Biochemist: The target is a putative Zn peptidase from Eubacteriales: MMNIRVRVKHLVQKYDTRNPYKLAKYLGINIEYKKYSDSTKGYFLKILRNKFIIINDNLSEHEKEIVLAHELGHAILHHNKDIRFIREFTLFPTGCYENEANKFAAELLIDDNDLDEYSIENMSIDQLACYFSVPKELVKYKFDKFF

The starting minibinder is: HETEKERIVRILMNLLNGVFDEFNEVLDEVLARLLKSGELTPAQVKRIVKAVADAQMEIAEEFKRRVEEILSQ

This is the structural model for those sequences.
Amino acid sequence: MMNIRVRVKHLVQKYDTRNPYKLAKYLGINIEYKKYSDSTKGYFLKILRNKFIIINDNLSEHEKEIVLAHELGHAILHHNKDIRFIREFTLFPTGCYENEANKFAAELLIDDNDLDEYSIENMSIDQLACYFSVPKELVKYKFDKFF
Amino acid sequence: HETEKERIVRILMNLLNGVFDEFNEVLDEVLARLLKSGELTPAQVKRIVKAVADAQMEIAEEFKRRVEEILSQ
Repeated sequence: MMNIRVRVKHLVQKYDTRNPYKLAKYLGINIEYKKYSDSTKGYFLKILRNKFIIINDNLSEHEKEIVLAHELGHAILHHNKDIRFIREFTLFPTGCYENEANKFAAELLIDDNDLDEYSIENMSIDQLACYFSVPKELVKYKFDKFF
Repeated sequence: HETEKERIVRILMNLLNGVFDEFNEVLDEVLARLLKSGELTPAQVKRIVKAVADAQMEIAEEFKRRVEEILSQ
């Protein structure tokens, strides 16, 4: 069974960074930017061993980081096909594979090393989002077993 | 707060993007078979997917614009 938190922990330990831009570089993943309307956040493309992440250049820097972390989730977790094309029209899409990529992004972008389980259990989603300075959707994915 | 017009646009855009997701799942399988058979090269697969991605984004933008135009009449 896949433990996404453990996979992210090992990734961060291996490359000594949580920065998704650095991780993409270390993993040999090609990042491209293109301007789109609000209807497209980006897409992931795998062709055999080559992986590409295209990000909507009109997104805020915070949103670009979320999209990149999400697409890294696909690159690391969903590579069992020779061809894989996944287009994102919203920041937090739903579905089996999309939920896994959202969990990956949440585990990567939220560092909870200094917060114990008792503290988490006694905080609301709003309190945790404020504490980590992230959207509530990331908190819901990160701490999904508490909510 | 979302207006009635904005809600209708959102519903129709969600429908269109859902259809594109289903198309892309089938596209992955078709392209993998054409690659394996040697009918397409990896470079051709990349160009086809990029063209599909661009077309879907253009269709989504134009569809949204046309629906909005209709709803303003």

Structural biologist: All structures and binding changes here are computed predictions, not measurements.

Biochemist: The first design is D21A/E61D. Binder D21 grazes target R87, and binder E61 hydrogen-bonds to target S37. What happens?

Structural biologist: It is predicted to impair binding relative to the start, and no reliable pose emerges. The shorter aspartate may not reach S37, though either mutation could be responsible.

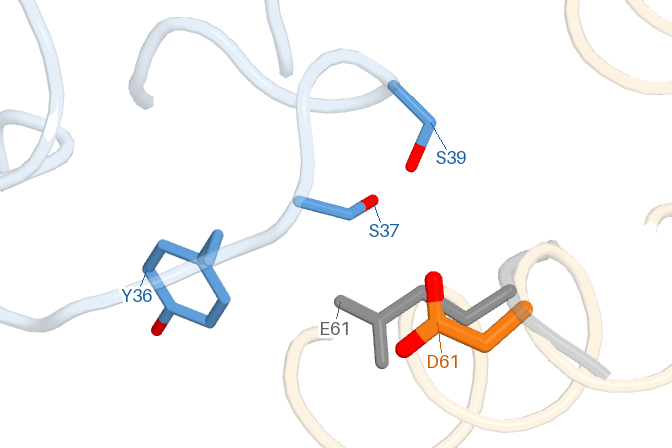
E61D near target Y36, S37 and S39, with the old side chain gray, the new one orange and target residues blue. Throughout, dashed lines are the polar contacts of just the one model drawn; the description keeps to bonds found in a majority of the models.

Biochemist: And F20W/D28R/D54F? F20 brushes target R87. D28 lies against target I83, R84 and F85, hydrogen-bonding to F85's backbone. D54 salt-bridges target K34 and hydrogen-bonds to target Y36.

Structural biologist: Computed binding is about level, so the start stays. The pose changes: W20 meets target I86, R28 salt-bridges target D82, and F54 rests on target E32, K34 and I54. New contacts may offset those lost.

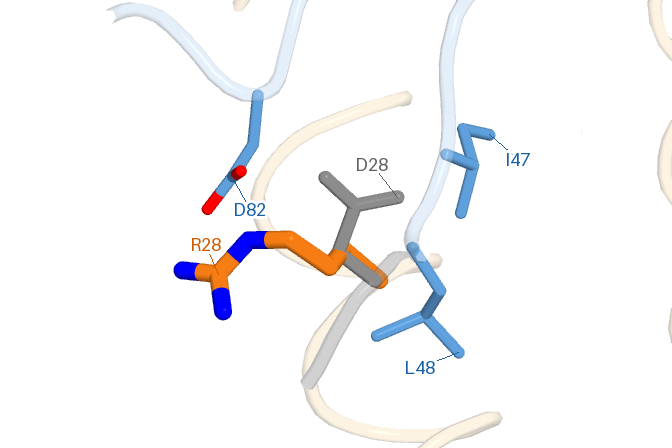
D28R with target I47, L48 and D82.

Biochemist: What about F20M/L27E? The originals only skim target R87 and F85, respectively.

Structural biologist: Computed binding goes down sharply, without a dependable pose. Glutamate may be poorly tolerated beside the nonpolar F85.

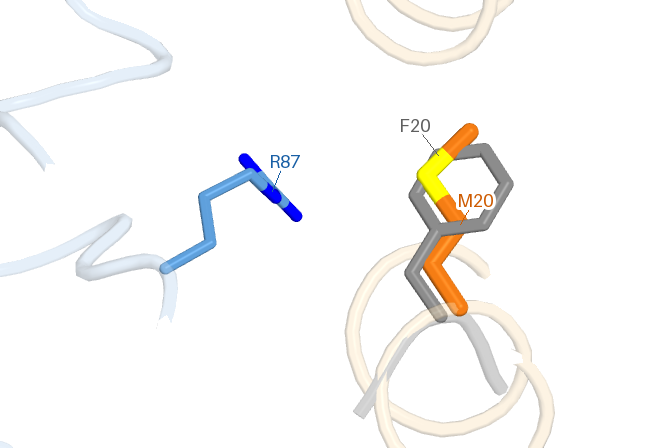
F20M beside target R87.

Biochemist: Next is F20Y/N24I/D28I. F20 grazes target R87, N24 leans on target F85, and D28 bonds to F85's backbone.

Structural biologist: It is predicted to diminish binding greatly, leaving the placement uncertain. One possible cause is that isoleucine's side chain cannot hydrogen-bond.

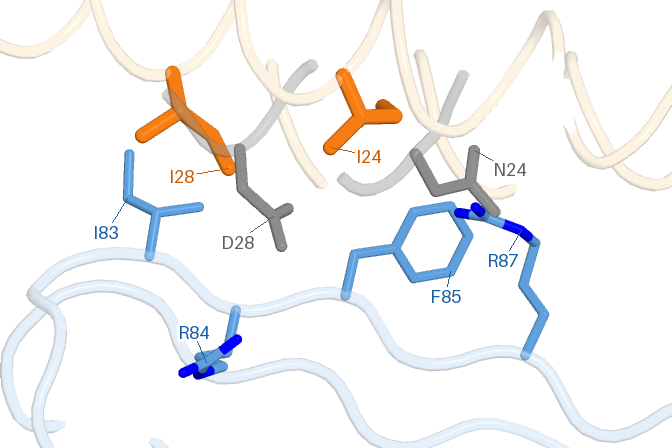
D28I and N24I with target I83, R84, F85 and R87.

Biochemist: And D28L/L35V? D28 holds that same backbone, while L35 touches target L48.

Structural biologist: Computed binding goes far down, and no convincing complex forms. This again suggests position 28 needs a polar group, though L35V may contribute.

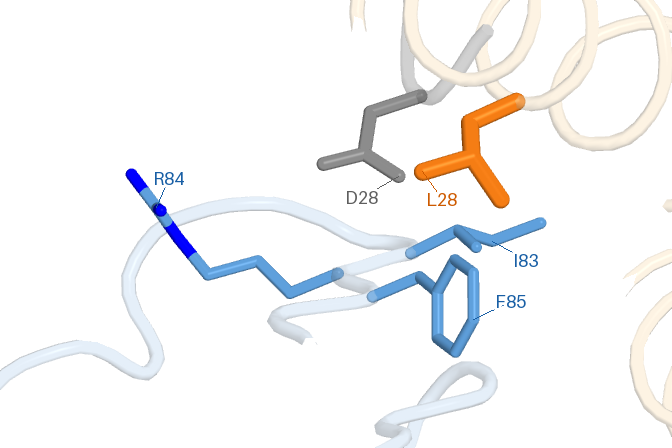
D28L with target I83, R84 and F85.

Biochemist: How does M13Q/N17L/E61A fare? M13 has no consistent contact, N17 hydrogen-bonds to target R87 and touches target F89, and E61 bonds to target S37.

Structural biologist: It is predicted to impair binding severely, with no trustworthy pose. Removing hydrogen-bonding groups from both helices may be the cost.

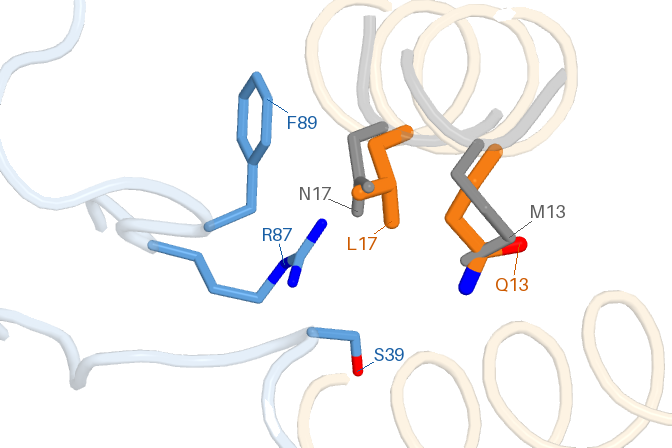
N17L and M13Q with target S39, R87 and F89.

Biochemist: What of K50E/Q56R? K50 salt-bridges target E32, and Q56 lightly touches target F85 and R87.

Structural biologist: Computed binding goes down, and the pose is unresolved. Each new charge could meet a like charge on the target, but their effects aren't separated.

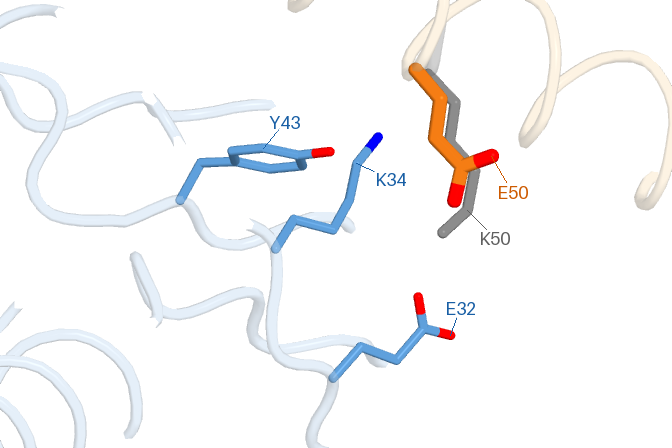
K50E with target E32, K34 and Y43.

Biochemist: And R47K/K50E? Binder R47 has no regular partner, while K50 has that bridge to target E32.

Structural biologist: This is predicted to improve binding and becomes the running best. K47 makes no lasting contact, and E50 sits near the similarly charged E32. Binder A32 gains target I83, while binder E61 loses its bond to the target S37 backbone. These contacts don't explain the gain.

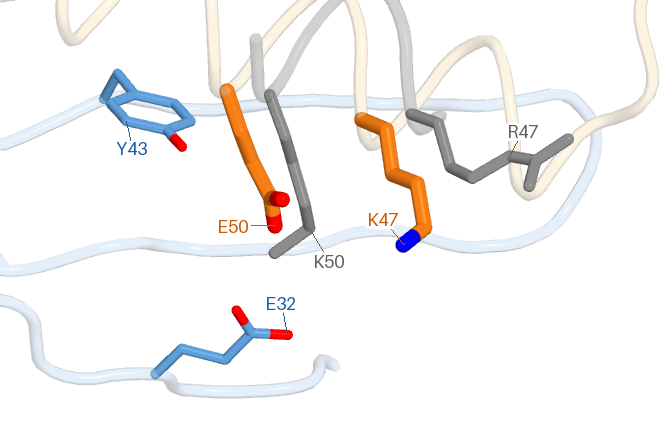
K50E and R47K with target E32 and Y43.

Biochemist: On that background, what does F20W/V49F do? F20 skims target R87, and V49 nestles against target L45 and F85.

Structural biologist: It is predicted to diminish binding. W20 reaches target F89 and F49 adds target I83, but binder E29 loses a salt bridge to target K81. The extra bulk may disturb the fit.

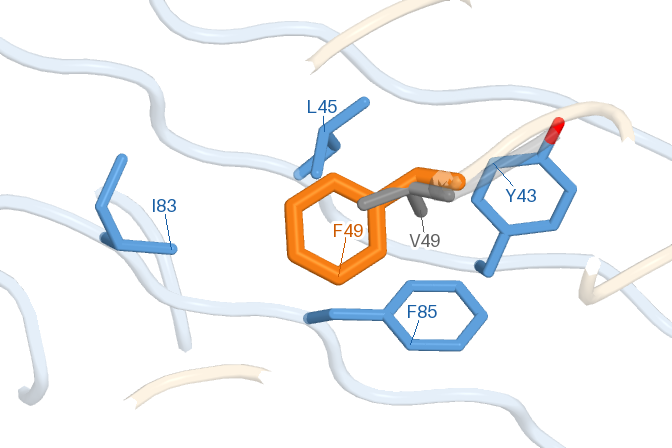
V49F with target Y43, L45, I83 and F85.

Biochemist: Then P42M/V45Y/D54Y? P42 brushes target I47 and L48, V45 rests on I47, and D54 engages target K34 and Y36.

Structural biologist: Computed binding goes down steeply, with no credible placement. Tyrosine may crowd position 45, and it cannot keep the salt bridge at 54.

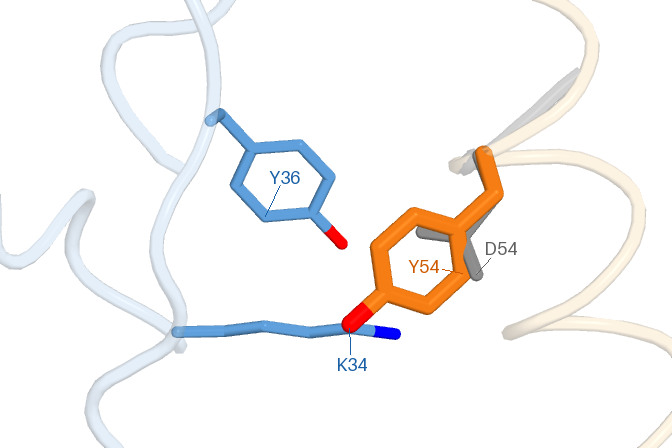
D54Y with target K34 and Y36.

Biochemist: How about N17D/N24H? N17 bonds to target R87 and touches target F89; N24 contacts target F85.

Structural biologist: The pair is predicted to impair binding. D17 keeps only F89, and H24 touches F85 and R87. Binder E25 gains a salt bridge to target K81, but binder D54 loses its bond to target Y36. The lost hydrogen bonds may outweigh the gains.

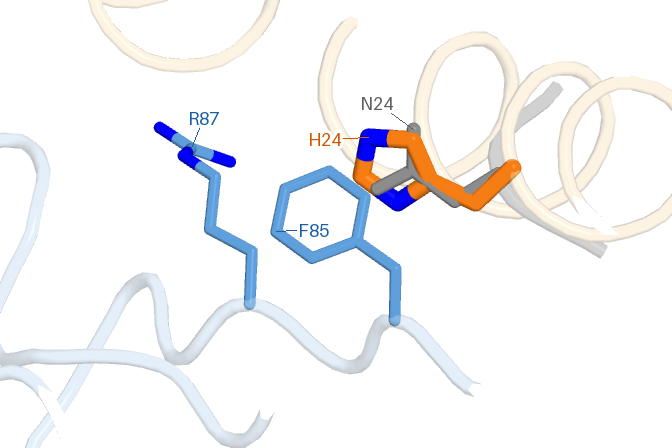
N24H with target F85 and R87.

Biochemist: And L35V/A53S? L35 meets target L48, and A53 sits against target Y43 and F85.

Structural biologist: Computed binding goes down. V35 retains L48, and binder K36 gains a salt bridge to target D82. S53 loses F85 and hydrogen-bonds to target Y36, which loses its bond to binder D54. Serine may be competing with its neighbour.

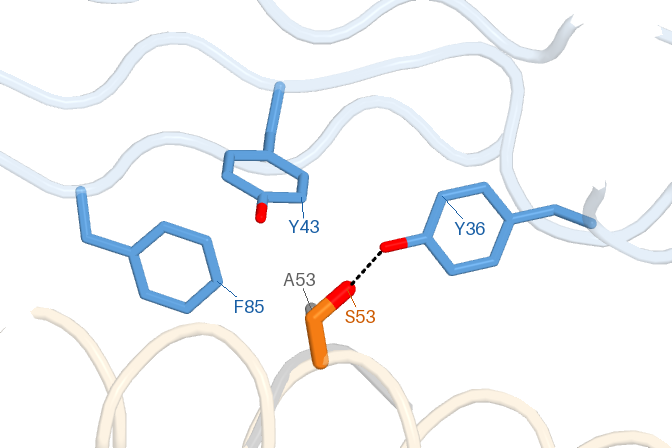
A53S with target Y36, Y43 and F85.

Biochemist: Next, D28H/K46R/M57K. D28 bonds to target F85's backbone, K46 salt-bridges target E32 and lies along target I47 and F52, and M57 contacts target Y36 and S37.

Structural biologist: These are predicted to diminish binding greatly, and no pose is dependable. Histidine may fit the backbone site poorly, or lysine may not suit the target loop.

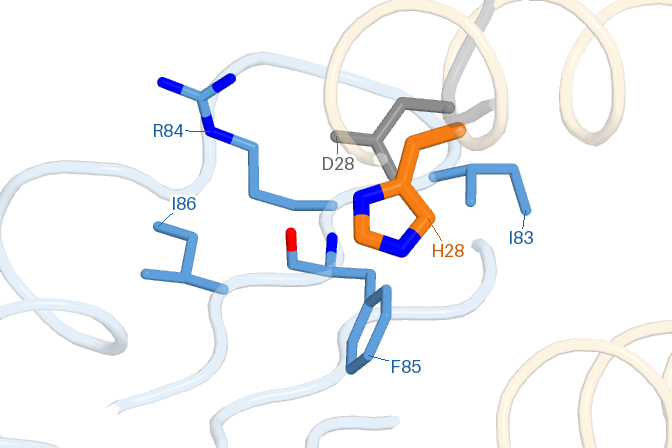
D28H with target I83, R84, F85 and I86.

Biochemist: What about P42V/E50K? P42 grazes target I47 and L48, and E50 is near the negative target E32.

Structural biologist: Computed binding goes far down. V42 contacts I47, but K50 only brushes target K34 and Y43, without regaining its salt bridge. Binder E29 also loses target K81. The contacts don't readily explain so large a drop.

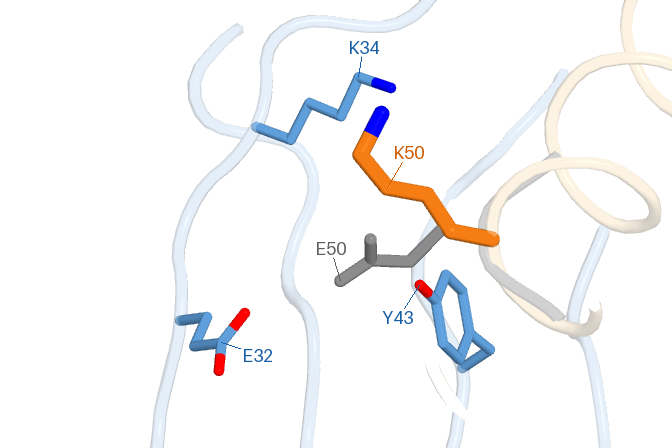
E50K with target E32, K34 and Y43.

Biochemist: And D28N/R33E/M57D? D28 holds target F85's backbone, R33 has no stable contact, and M57 leans on target Y36 and S37.

Structural biologist: This is predicted to boost binding greatly and becomes the running best. N28 keeps aspartate's contacts, and E33 stays unengaged. D57 hydrogen-bonds to target S37, including its backbone, and target T40. Binder E61 gains a bond to target S39, and binder L35 adds target I83. A short carboxylate plausibly suits this hydroxyl-rich loop, though no mutation is tested alone.

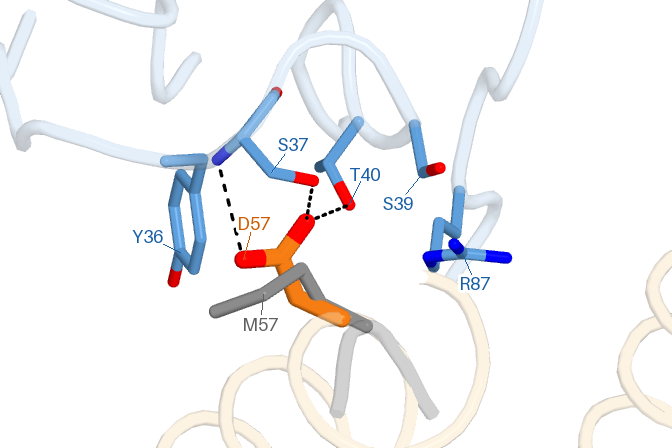
M57D with target Y36, S37, S39 and T40.

Biochemist: From there, F20D/N28L? F20 skims target R87, and N28 bonds to target F85's backbone.

Structural biologist: Computed binding goes down sharply, with no reliable pose. Leucine forfeits the side-chain hydrogen bond, a likely cost, although D20 could also hurt.

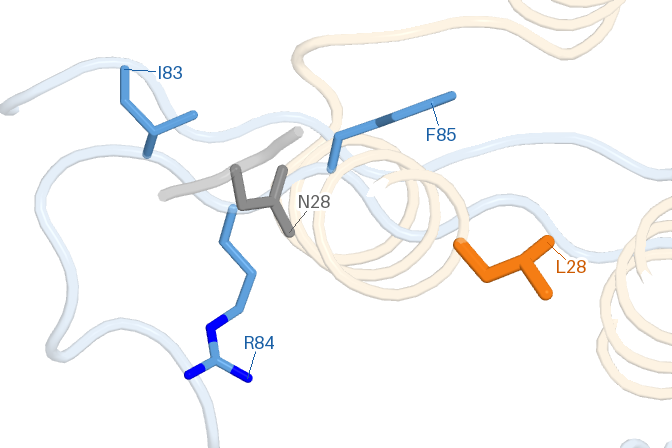
N28L with target I83, R84 and F85.

Biochemist: Which design is best overall?

Structural biologist: D28N/R33E/R47K/K50E/M57D, which is predicted to improve binding greatly over the start: HETEKERIVRILMNLLNGVFDEFNEVLNEVLAELLKSGELTPAQVKKIVEAVADAQDEIAEEFKRRVEEILSQ

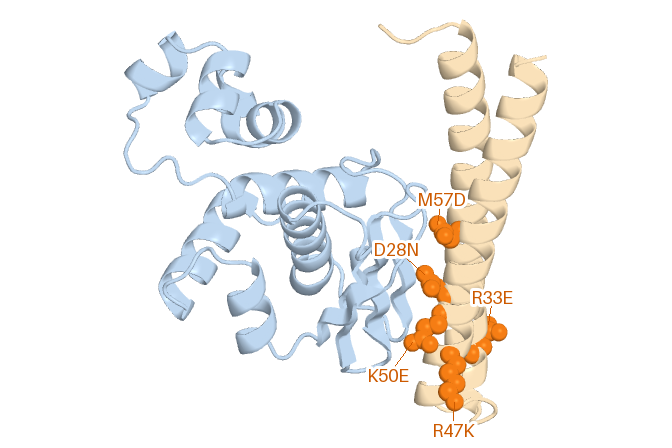
The final complex, with the target pale blue, the binder pale orange and side chains that differ from the start as orange spheres.

Biochemist: So what does this target want from a binder?

Structural biologist: The predictions favor compact nonpolar side chains, binder L35, V45, V49 and A53, against target L48, I47, L45, Y43 and F85. Around them they favor polar anchors: asparagine or aspartate at 28 for the target F85 backbone, N17 for target R87, K46 for target E32, D54 for target K34 and Y36, and D57 and E61 for the target loop from S37 to T40. Binder E50 is retained, though its contacts don't show why.

They disfavor aliphatic residues or histidine at 28, aromatic bulk at 45 or 49, serine at 53, and shorter side chains at 61. Each warning comes from combined mutations, so individual blame remains uncertain.